The binder covers a long helical surface on its target, a SlyX family protein from Pseudomonadota. A stripe of leucines runs along this surface, bordered by arginine and lysine toward one end and by glutamates farther along.

The target sequence is: MEQHLEHRLEKLETKLMAAEDLLDELNRTVWRQQQALELQREQLRQLAQQVKTIQPGNPLRPEDEVPPHW

The starting design is a 78-residue minibinder that meets this surface with two helices: YKELIKTLKGVARLLEYNHRTVRGRMRGIEAKGSLSDDDISLYALLQRVLANLEDIYPDAMSLIYDLEAIEAAREAAQ

This is the structural model for those sequences.
Amino acid sequence: MEQHLEHRLEKLETKLMAAEDLLDELNRTVWRQQQALELQREQLRQLAQQVKTIQPGNPLRPEDEVPPHW
Amino acid sequence: YKELIKTLKGVARLLEYNHRTVRGRMRGIEAKGSLSDDDISLYALLQRVLANLEDIYPDAMSLIYDLEAIEAAREAAQ
């Protein structure tokens, strides 16, 4: 009785360890995709700033007129 | 065996939660009209995780059931 239960528990523990490895891989994959998405957002922000600086006839661009003082 | 049963039931609840979560993410990807390479890659990994959870869950439940039967028999003999 205990020998059968011990074998079944060991088998279950082995499968759970494999599941943990897969869940770790999933978490890393989600994290990488989130980092790529943040990079794309920053690239869009920089592009938006570039558009603001190459439209010199737009009087509604106050950031062009504020020099850094630090 | 009572503490072991309690622990295994906790494991079963986590397997159920993770199964629902993985399936939910898969349905979210399936609902998209156009899939990126990242979507395809994530979906394949979710499929592997789902298959793994579906392999484990019956073993856990079978063990819980058998242990509960053993404990019931022991209590009836007291």
């Amino acid at each position: 009785m205990e020998q059968h239960l011990e074998h079944r528990l060991e088998k279950l523990e082995t499968k759970l360890m494999a599941a943990e490895d897969l869940l770790d891989e999933l978490n890393r994959t989600v994290w990488r995709q989130q980092q790529a998405l943040e990079l794309q957002r920053e690239q869009l922000r920089q592009l938006a700033q570039q558009v603001k600086t190459i439209q010199p006839g737009n009087p509604l661009r106050p950031e062009d007129e504020v020099p850094p003082h630090w | 065996y009572k503490e072991l049963i309690k622990t295994l039931k906790g494991v079963a609840r986590l397997l159920e939660y993770n199964h629902r979560t993985v399936r939910g993410r898969m349905r979210g990807i399936e609902a998209k009209g156009s899939l990126s390479d990242d979507d395809i890659s994530l979906y394949a990994l979710l499929q592997r995780v789902l298959a793994n959870l579906e392999d484990i869950y019956p073993d856990a439940m079978s063990l819980i059931y058998d242990l509960e039967a053993i404990e019931a028999a022991r209590e009836a003999a007291q």

Every structure and binding effect described here is predicted by computation, and none has been measured. Each variant makes one change to the template, meaning the best design so far.

## Variant 1: Leu8Ser

Leu8, in the binder's first helix, only grazes the target's Leu12. Taken on its own, Leu8Ser appears to disfavor predicted binding strongly, and the starting design remains the template.

The variant has no reliably modelled position on the target. Such a light contact hardly explains so large a loss, but leucine may also support the binder's own helices in a way that small, polar serine cannot.

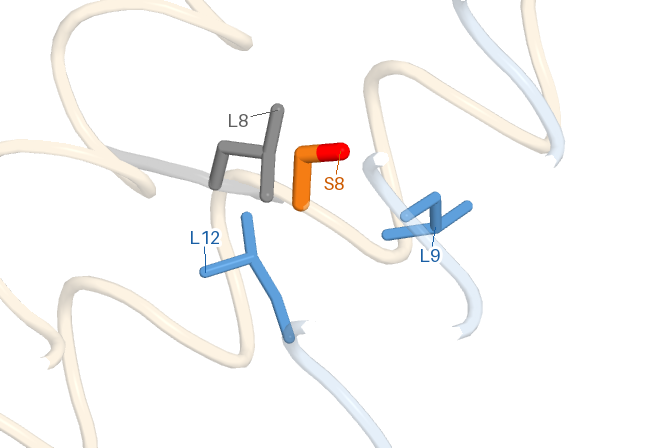
Leu8Ser beside the target's Leu9 and Leu12, with the old side chain in gray, the new one in orange and target residues in blue. In every panel, a dashed line is a polar contact in that particular model; a bond that most other predictions lack is treated as absent in the text.

## Variant 2: Leu42Ser

In the second helix, Leu42 brushes the target's Leu26, Thr29, Val30 and Gln33. Predicted affinity after Leu42Ser stands below that of the template, so leucine stays.

The complex is too uncertain for new contacts to be read. Serine probably offers too little nonpolar surface to cover this largely hydrophobic patch.

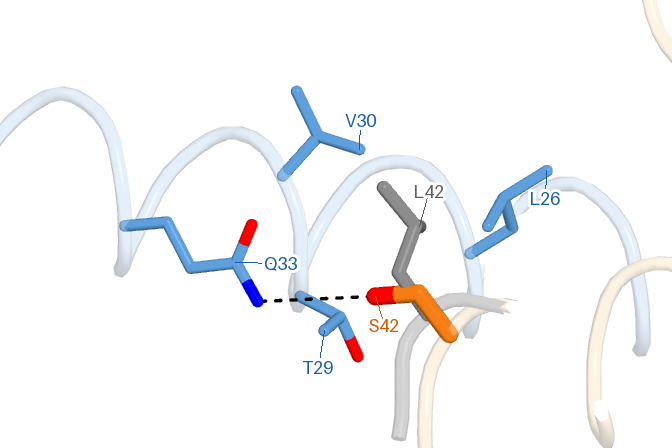
Leu42Ser with the target's Leu26, Thr29, Val30 and Gln33.

## Variant 3: Arg25Ile

Arg25, in the first helix, just reaches the target's Val30. Arg25Ile probably makes no difference to modelled binding, and the template keeps arginine.

Isoleucine finds no lasting partner on the target. Elsewhere in the binder, Arg48 takes over from Val49 against the target's Leu22. A more hydrophobic side chain seems to bring nothing here, perhaps because this one is too short to reach.

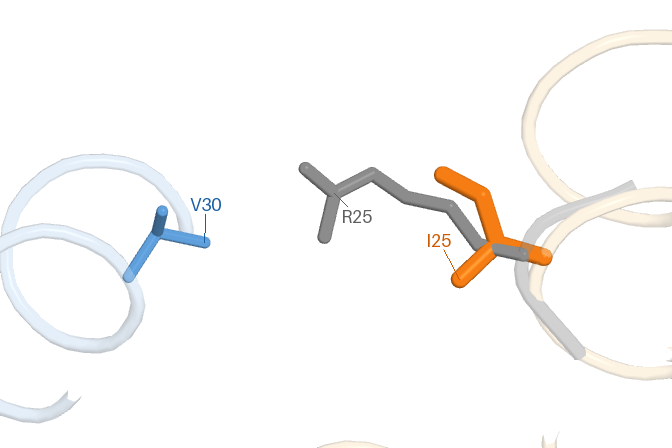
Arg25Ile near the target's Val30.

## Variant 4: Leu15Ile

The binder's Leu15 sits in the first helix, in faint contact with the target's Leu16. The Leu15Ile variant shows essentially unchanged predicted binding and is not carried forward.

Isoleucine touches that leucine just as lightly. The two side chains share their size and greasiness, and the position of the branch apparently matters little.

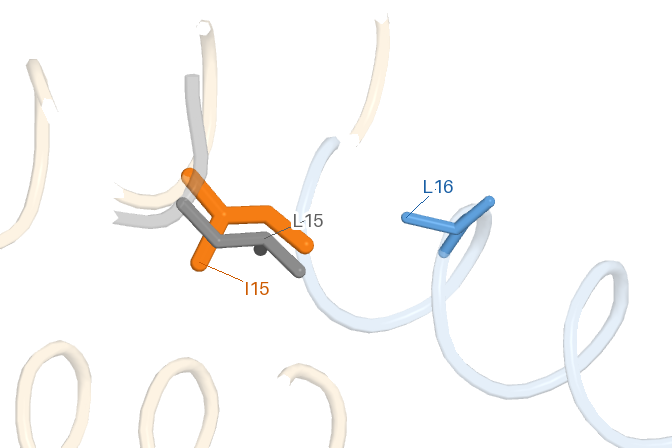
Leu15Ile next to the target's Leu16.

## Variant 5: Leu15Val

The same binder leucine, still skimming the target's Leu16, now becomes valine. Taken on its own, Leu15Val appears neutral for computed binding, leaving the template as it is.

Valine is one carbon smaller and has no consistent contact with the target. This suggests that the original touch contributes little in this template.

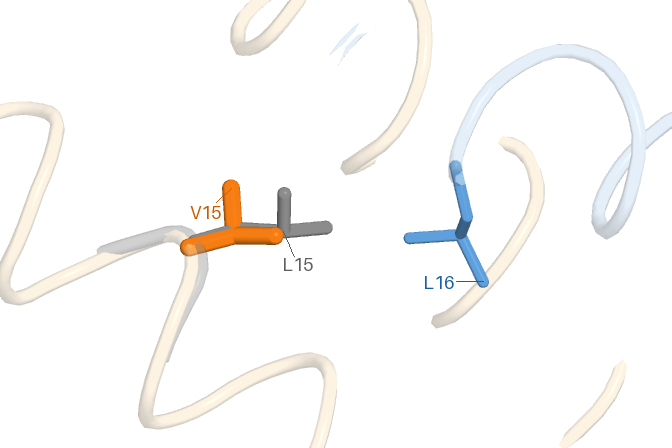
Leu15Val next to the target's Leu16.

## Variant 6: Leu42Tyr

This change puts an aromatic ring at the binder's Leu42, which lies loosely against the target's Leu26, Thr29, Val30 and Gln33. Expected affinity after Leu42Tyr falls below the template's, and the change is dropped.

No dependable arrangement of the two proteins emerges. With both serine and tyrosine losing ground, the site may prefer a medium-sized, nonpolar side chain.

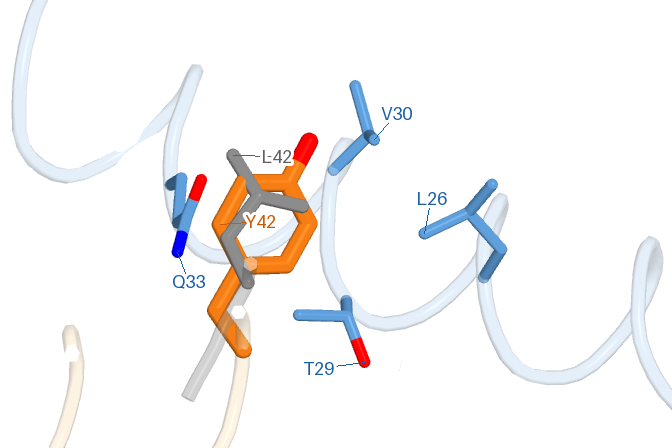
Leu42Tyr among the target's Leu26, Thr29, Val30 and Gln33.

## Variant 7: Asp38Ala

Asp38, in the second helix, rests against the target's Gln33 and shares a backbone hydrogen bond with it. Asp38Ala probably leaves predicted binding where it is, so aspartate is retained.

Alanine gives up the packing but keeps the hydrogen bond. A bond made through the backbone can survive a change of side chain, which may explain the tolerance.

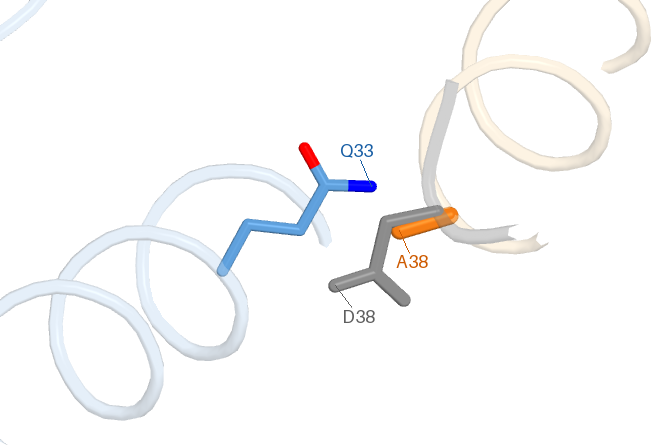
Asp38Ala beside the target's Gln33.

## Variant 8: Ile56Ala

Ile56, in the second helix, presses against the target's Lys15 and Leu16. The Ile56Ala variant shows improved predicted binding and becomes the template.

Alanine keeps only the contact with Lys15, but other binder residues gain. Leu15 settles against the target's Leu16, Arg48 meets its Leu22, and Asp55 adds a backbone hydrogen bond to its Lys15. A plausible reading is that bulky isoleucine holds the helices apart, while alanine lets them sit closer. Alanine also favors helix formation more than isoleucine does.

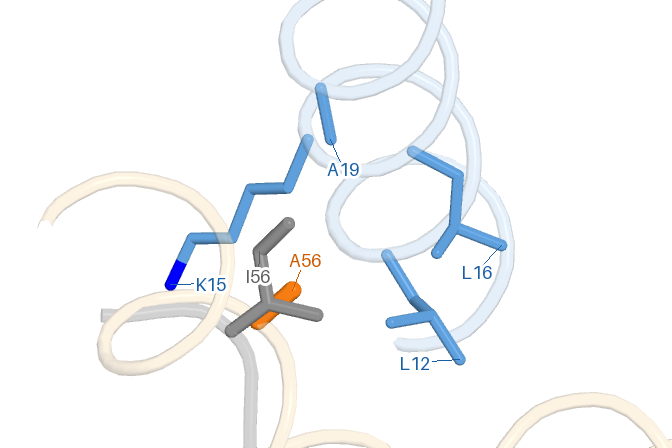
Ile56Ala with the target's Leu12, Lys15, Leu16 and Ala19.

## Variant 9: Asn52Phe

One helical turn from the binder's Ala56, Asn52 lies against the target's Ala19 and Leu22. By itself, Asn52Phe appears to weaken modelled binding severely, and it is set aside.

The binder can no longer be placed with confidence. If the helices run close together here, a rigid phenyl ring would have little room.

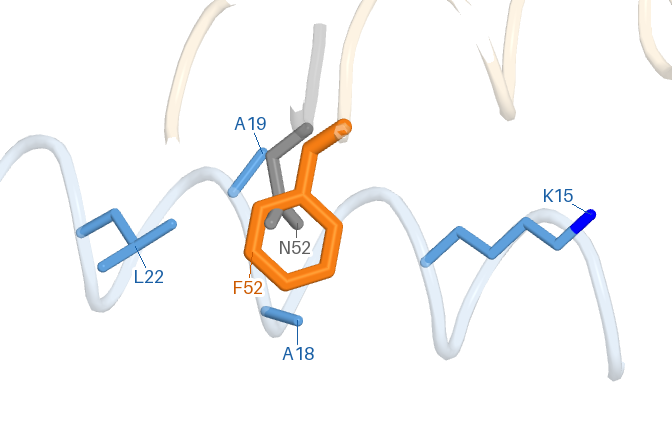
Asn52Phe with the target's Lys15, Ala18, Ala19 and Leu22.

## Variant 10: Asn52Ala

The binder's Asn52, in contact with the target's Ala19 and Leu22, is this time replaced by alanine. Predicted affinity after Asn52Ala stands above that of the template, so Ala52 is carried forward alongside Ala56.

Of those two target residues, alanine packs only against Ala19. Two facing methyl groups let helices approach closely without the cost of burying a polar amide. That interpretation also fits the result with phenylalanine.

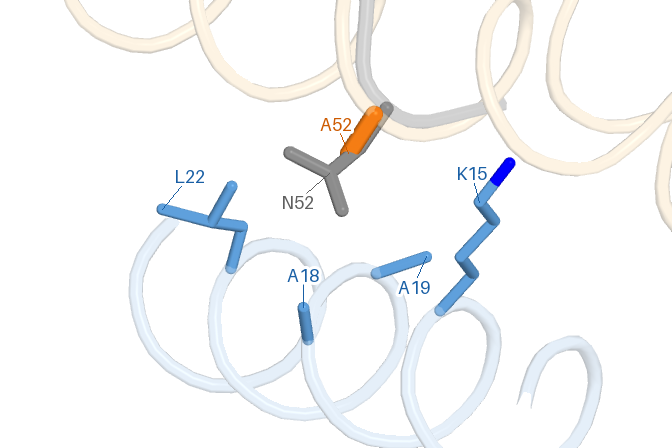
Asn52Ala with the target's Lys15, Ala18, Ala19 and Leu22.

## Variant 11: Leu45Asn

Leu45, in the second helix, nestles among the target's Glu25, Leu26 and Thr29. Leu45Asn is predicted to impair binding greatly, and the template keeps leucine.

Asparagine merely brushes Leu26. The binder's Asn18 also loses its contact with the target's Leu23, and Asp38 loses both its packing and its hydrogen bond with the target's Gln33. Leucine therefore looks like a hydrophobic anchor for this end of the interface, a role that a polar residue of similar size fills poorly.

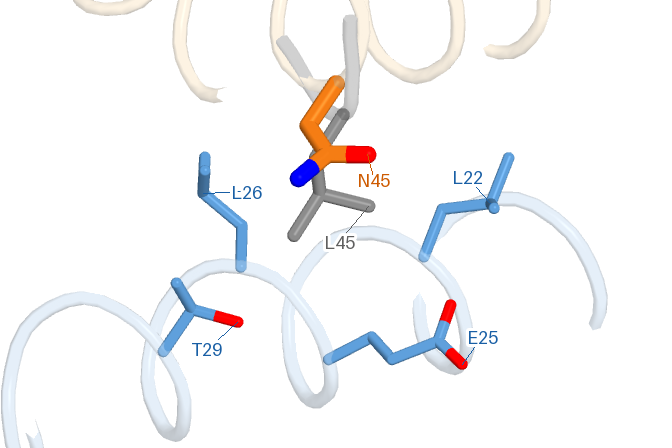
Leu45Asn among the target's Leu22, Glu25, Leu26 and Thr29.

## Variant 12: Leu8Phe

In the current template, Leu8 of the first helix lightly touches the target's Leu9 and Leu12. The Leu8Phe variant shows about the same computed binding and is not adopted.

The ring packs against both leucines, and the binder's Arg48 gains a salt bridge to the target's Glu25. However, the binder's Leu4 loses the target's Leu9, and its Leu63 loses the target's Arg8 and Leu12. These gains and losses may cancel. Given the serine result, position 8 seems to need hydrophobic bulk, with some freedom of shape.

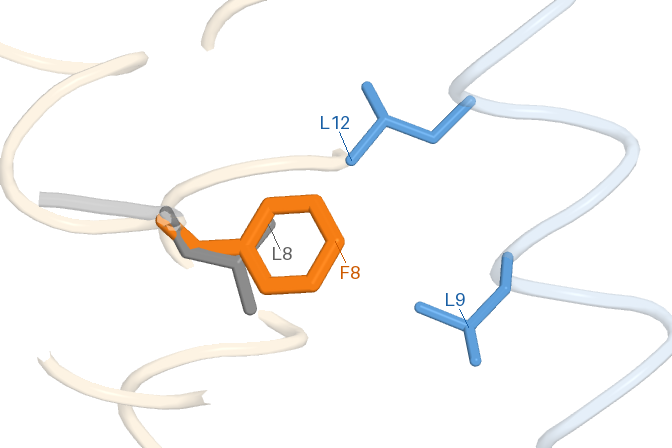
Leu8Phe beside the target's Leu9 and Leu12.

## Variant 13: Ala56Tyr

Ala56, in the second helix, now makes only glancing contact with the target's Leu12, Lys15 and Leu16. Taken on its own, Ala56Tyr appears to disfavor predicted binding heavily, so alanine stays.

The prediction yields no trustworthy complex. Alanine outperforms both isoleucine and tyrosine at this position, which suggests that space is tight even though its contacts are light.

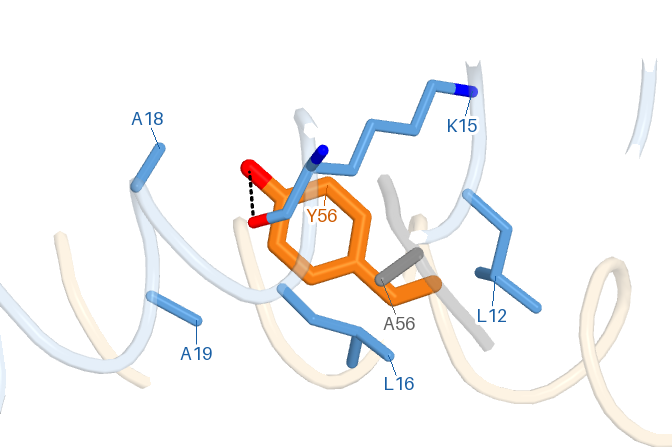
Ala56Tyr with the target's Leu12, Lys15, Leu16, Ala18 and Ala19.

## Variant 14: Leu42Glu

Here a negatively charged residue replaces the binder's Leu42, which skims the target's Leu26, Thr29, Val30 and Gln33. Modelled affinity after Leu42Glu stands far below that of the template, and the change is discarded.

Glutamate makes no stable contact with the target. As with Leu45Asn, the binder's Asn18 and Asp38 lose their hold on the target's Leu23 and Gln33, respectively. The likely cause is the cost of drawing a charge out of water and onto a mostly nonpolar patch.

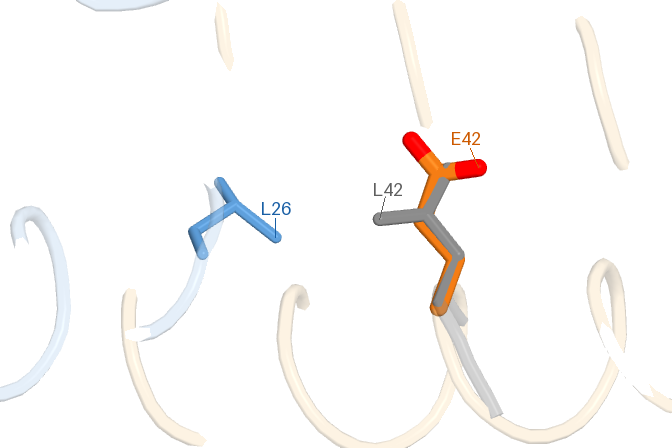
Leu42Glu near the target's Leu26, with the old binder overlaid on the new pose.

## Variant 15: Leu14Trp

Leu14, in the first helix, has no regular contact with the target. Leu14Trp probably improves binding, according to the prediction, and it joins Ala52 and Ala56 in the template.

Tryptophan lies against the target's Glu20 and Leu23. Its large indole ring seems to span a gap that leucine cannot, covering part of the hydrophobic stripe and perhaps the nonpolar stem of the glutamate.

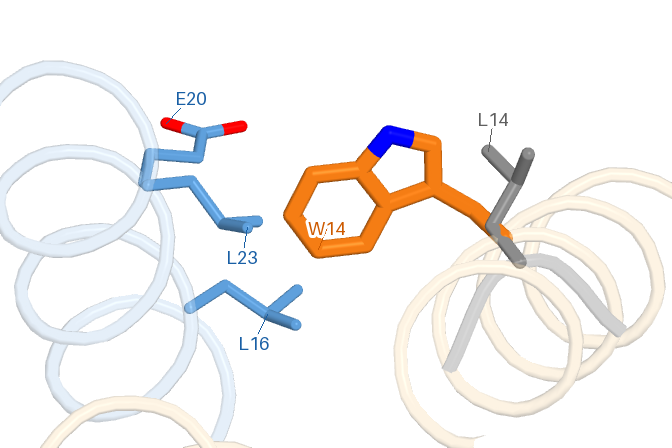
Leu14Trp with the target's Leu16, Glu20 and Leu23.

## Variant 16: Leu42Pro

Proline now takes the place of Leu42, the second-helix residue in light contact with the target's Leu26, Thr29, Val30 and Gln33. The Leu42Pro variant shows sharply reduced predicted binding, and the template is unchanged.

Proline only grazes Gln33. The binder's Asp38 loses its packing and hydrogen bond with that same target residue, and its Arg25 parts from the target's Val30. Proline lacks the backbone hydrogen that a helix relies on, so it may distort this stretch as well as removing leucine's cover.

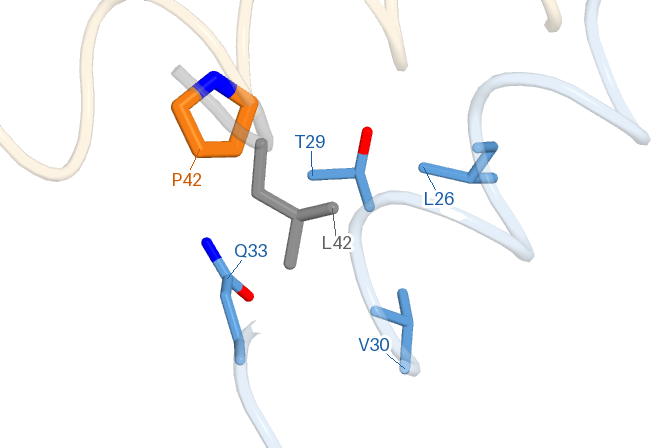
Leu42Pro with the target's Leu26, Thr29, Val30 and Gln33.

## The best design

The best design combines Leu14Trp, Asn52Ala and Ile56Ala: YKELIKTLKGVARWLEYNHRTVRGRMRGIEAKGSLSDDDISLYALLQRVLAALEDAYPDAMSLIYDLEAIEAAREAAQ

Its predicted binding is far better than that of the starting design, and its interface is modelled with confidence.

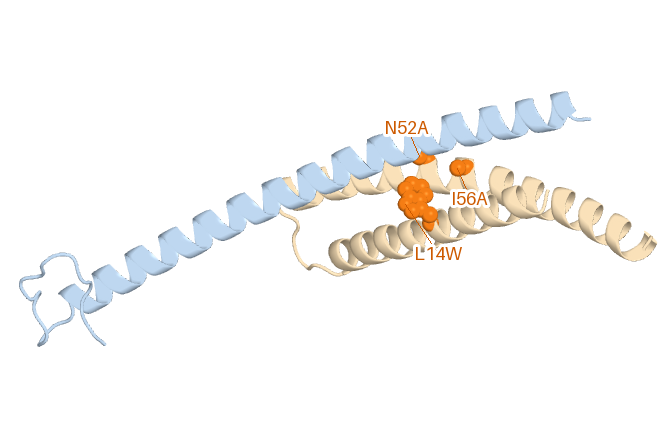
The whole final complex, with the target in pale blue, the binder in pale orange and the side chains changed by Leu14Trp, Asn52Ala and Ile56Ala as orange spheres.

## What this target wants from a binder

The predictions favor hydrophobic cover along the target's leucine stripe. The binder's Leu45 appears to be an anchor, with Leu46 and Val49 joining it around the target's Leu26. Leucine is also preferred at binder position 42 over every replacement tried, while position 8 accepts leucine or phenylalanine. At position 14, tryptophan is favored, reaching the target's Glu20 and Leu23. Opposite the target's Ala19 and Lys15, the preference is for small side chains, with alanine at both 52 and 56.

Along the charged border, the binder's Asp55 and Asp59 form salt bridges with the target's Lys15, and its Ser62 and Asp66 engage the target's Arg8. Nearby, the binder's Leu63 and Leu67 cover the end of the stripe. None of these positions is varied here, so their value is inferred from contacts alone. Binder positions 15, 25 and 38 tolerate the changes tried.

The predictions argue against aromatic bulk at binder positions 42, 52 and 56, against polar replacements for the leucines at 8, 42 and 45, and against a negative charge or proline at 42. They favor a binder that stays small where the helices seem to meet closely and offers nonpolar bulk where there is room for it.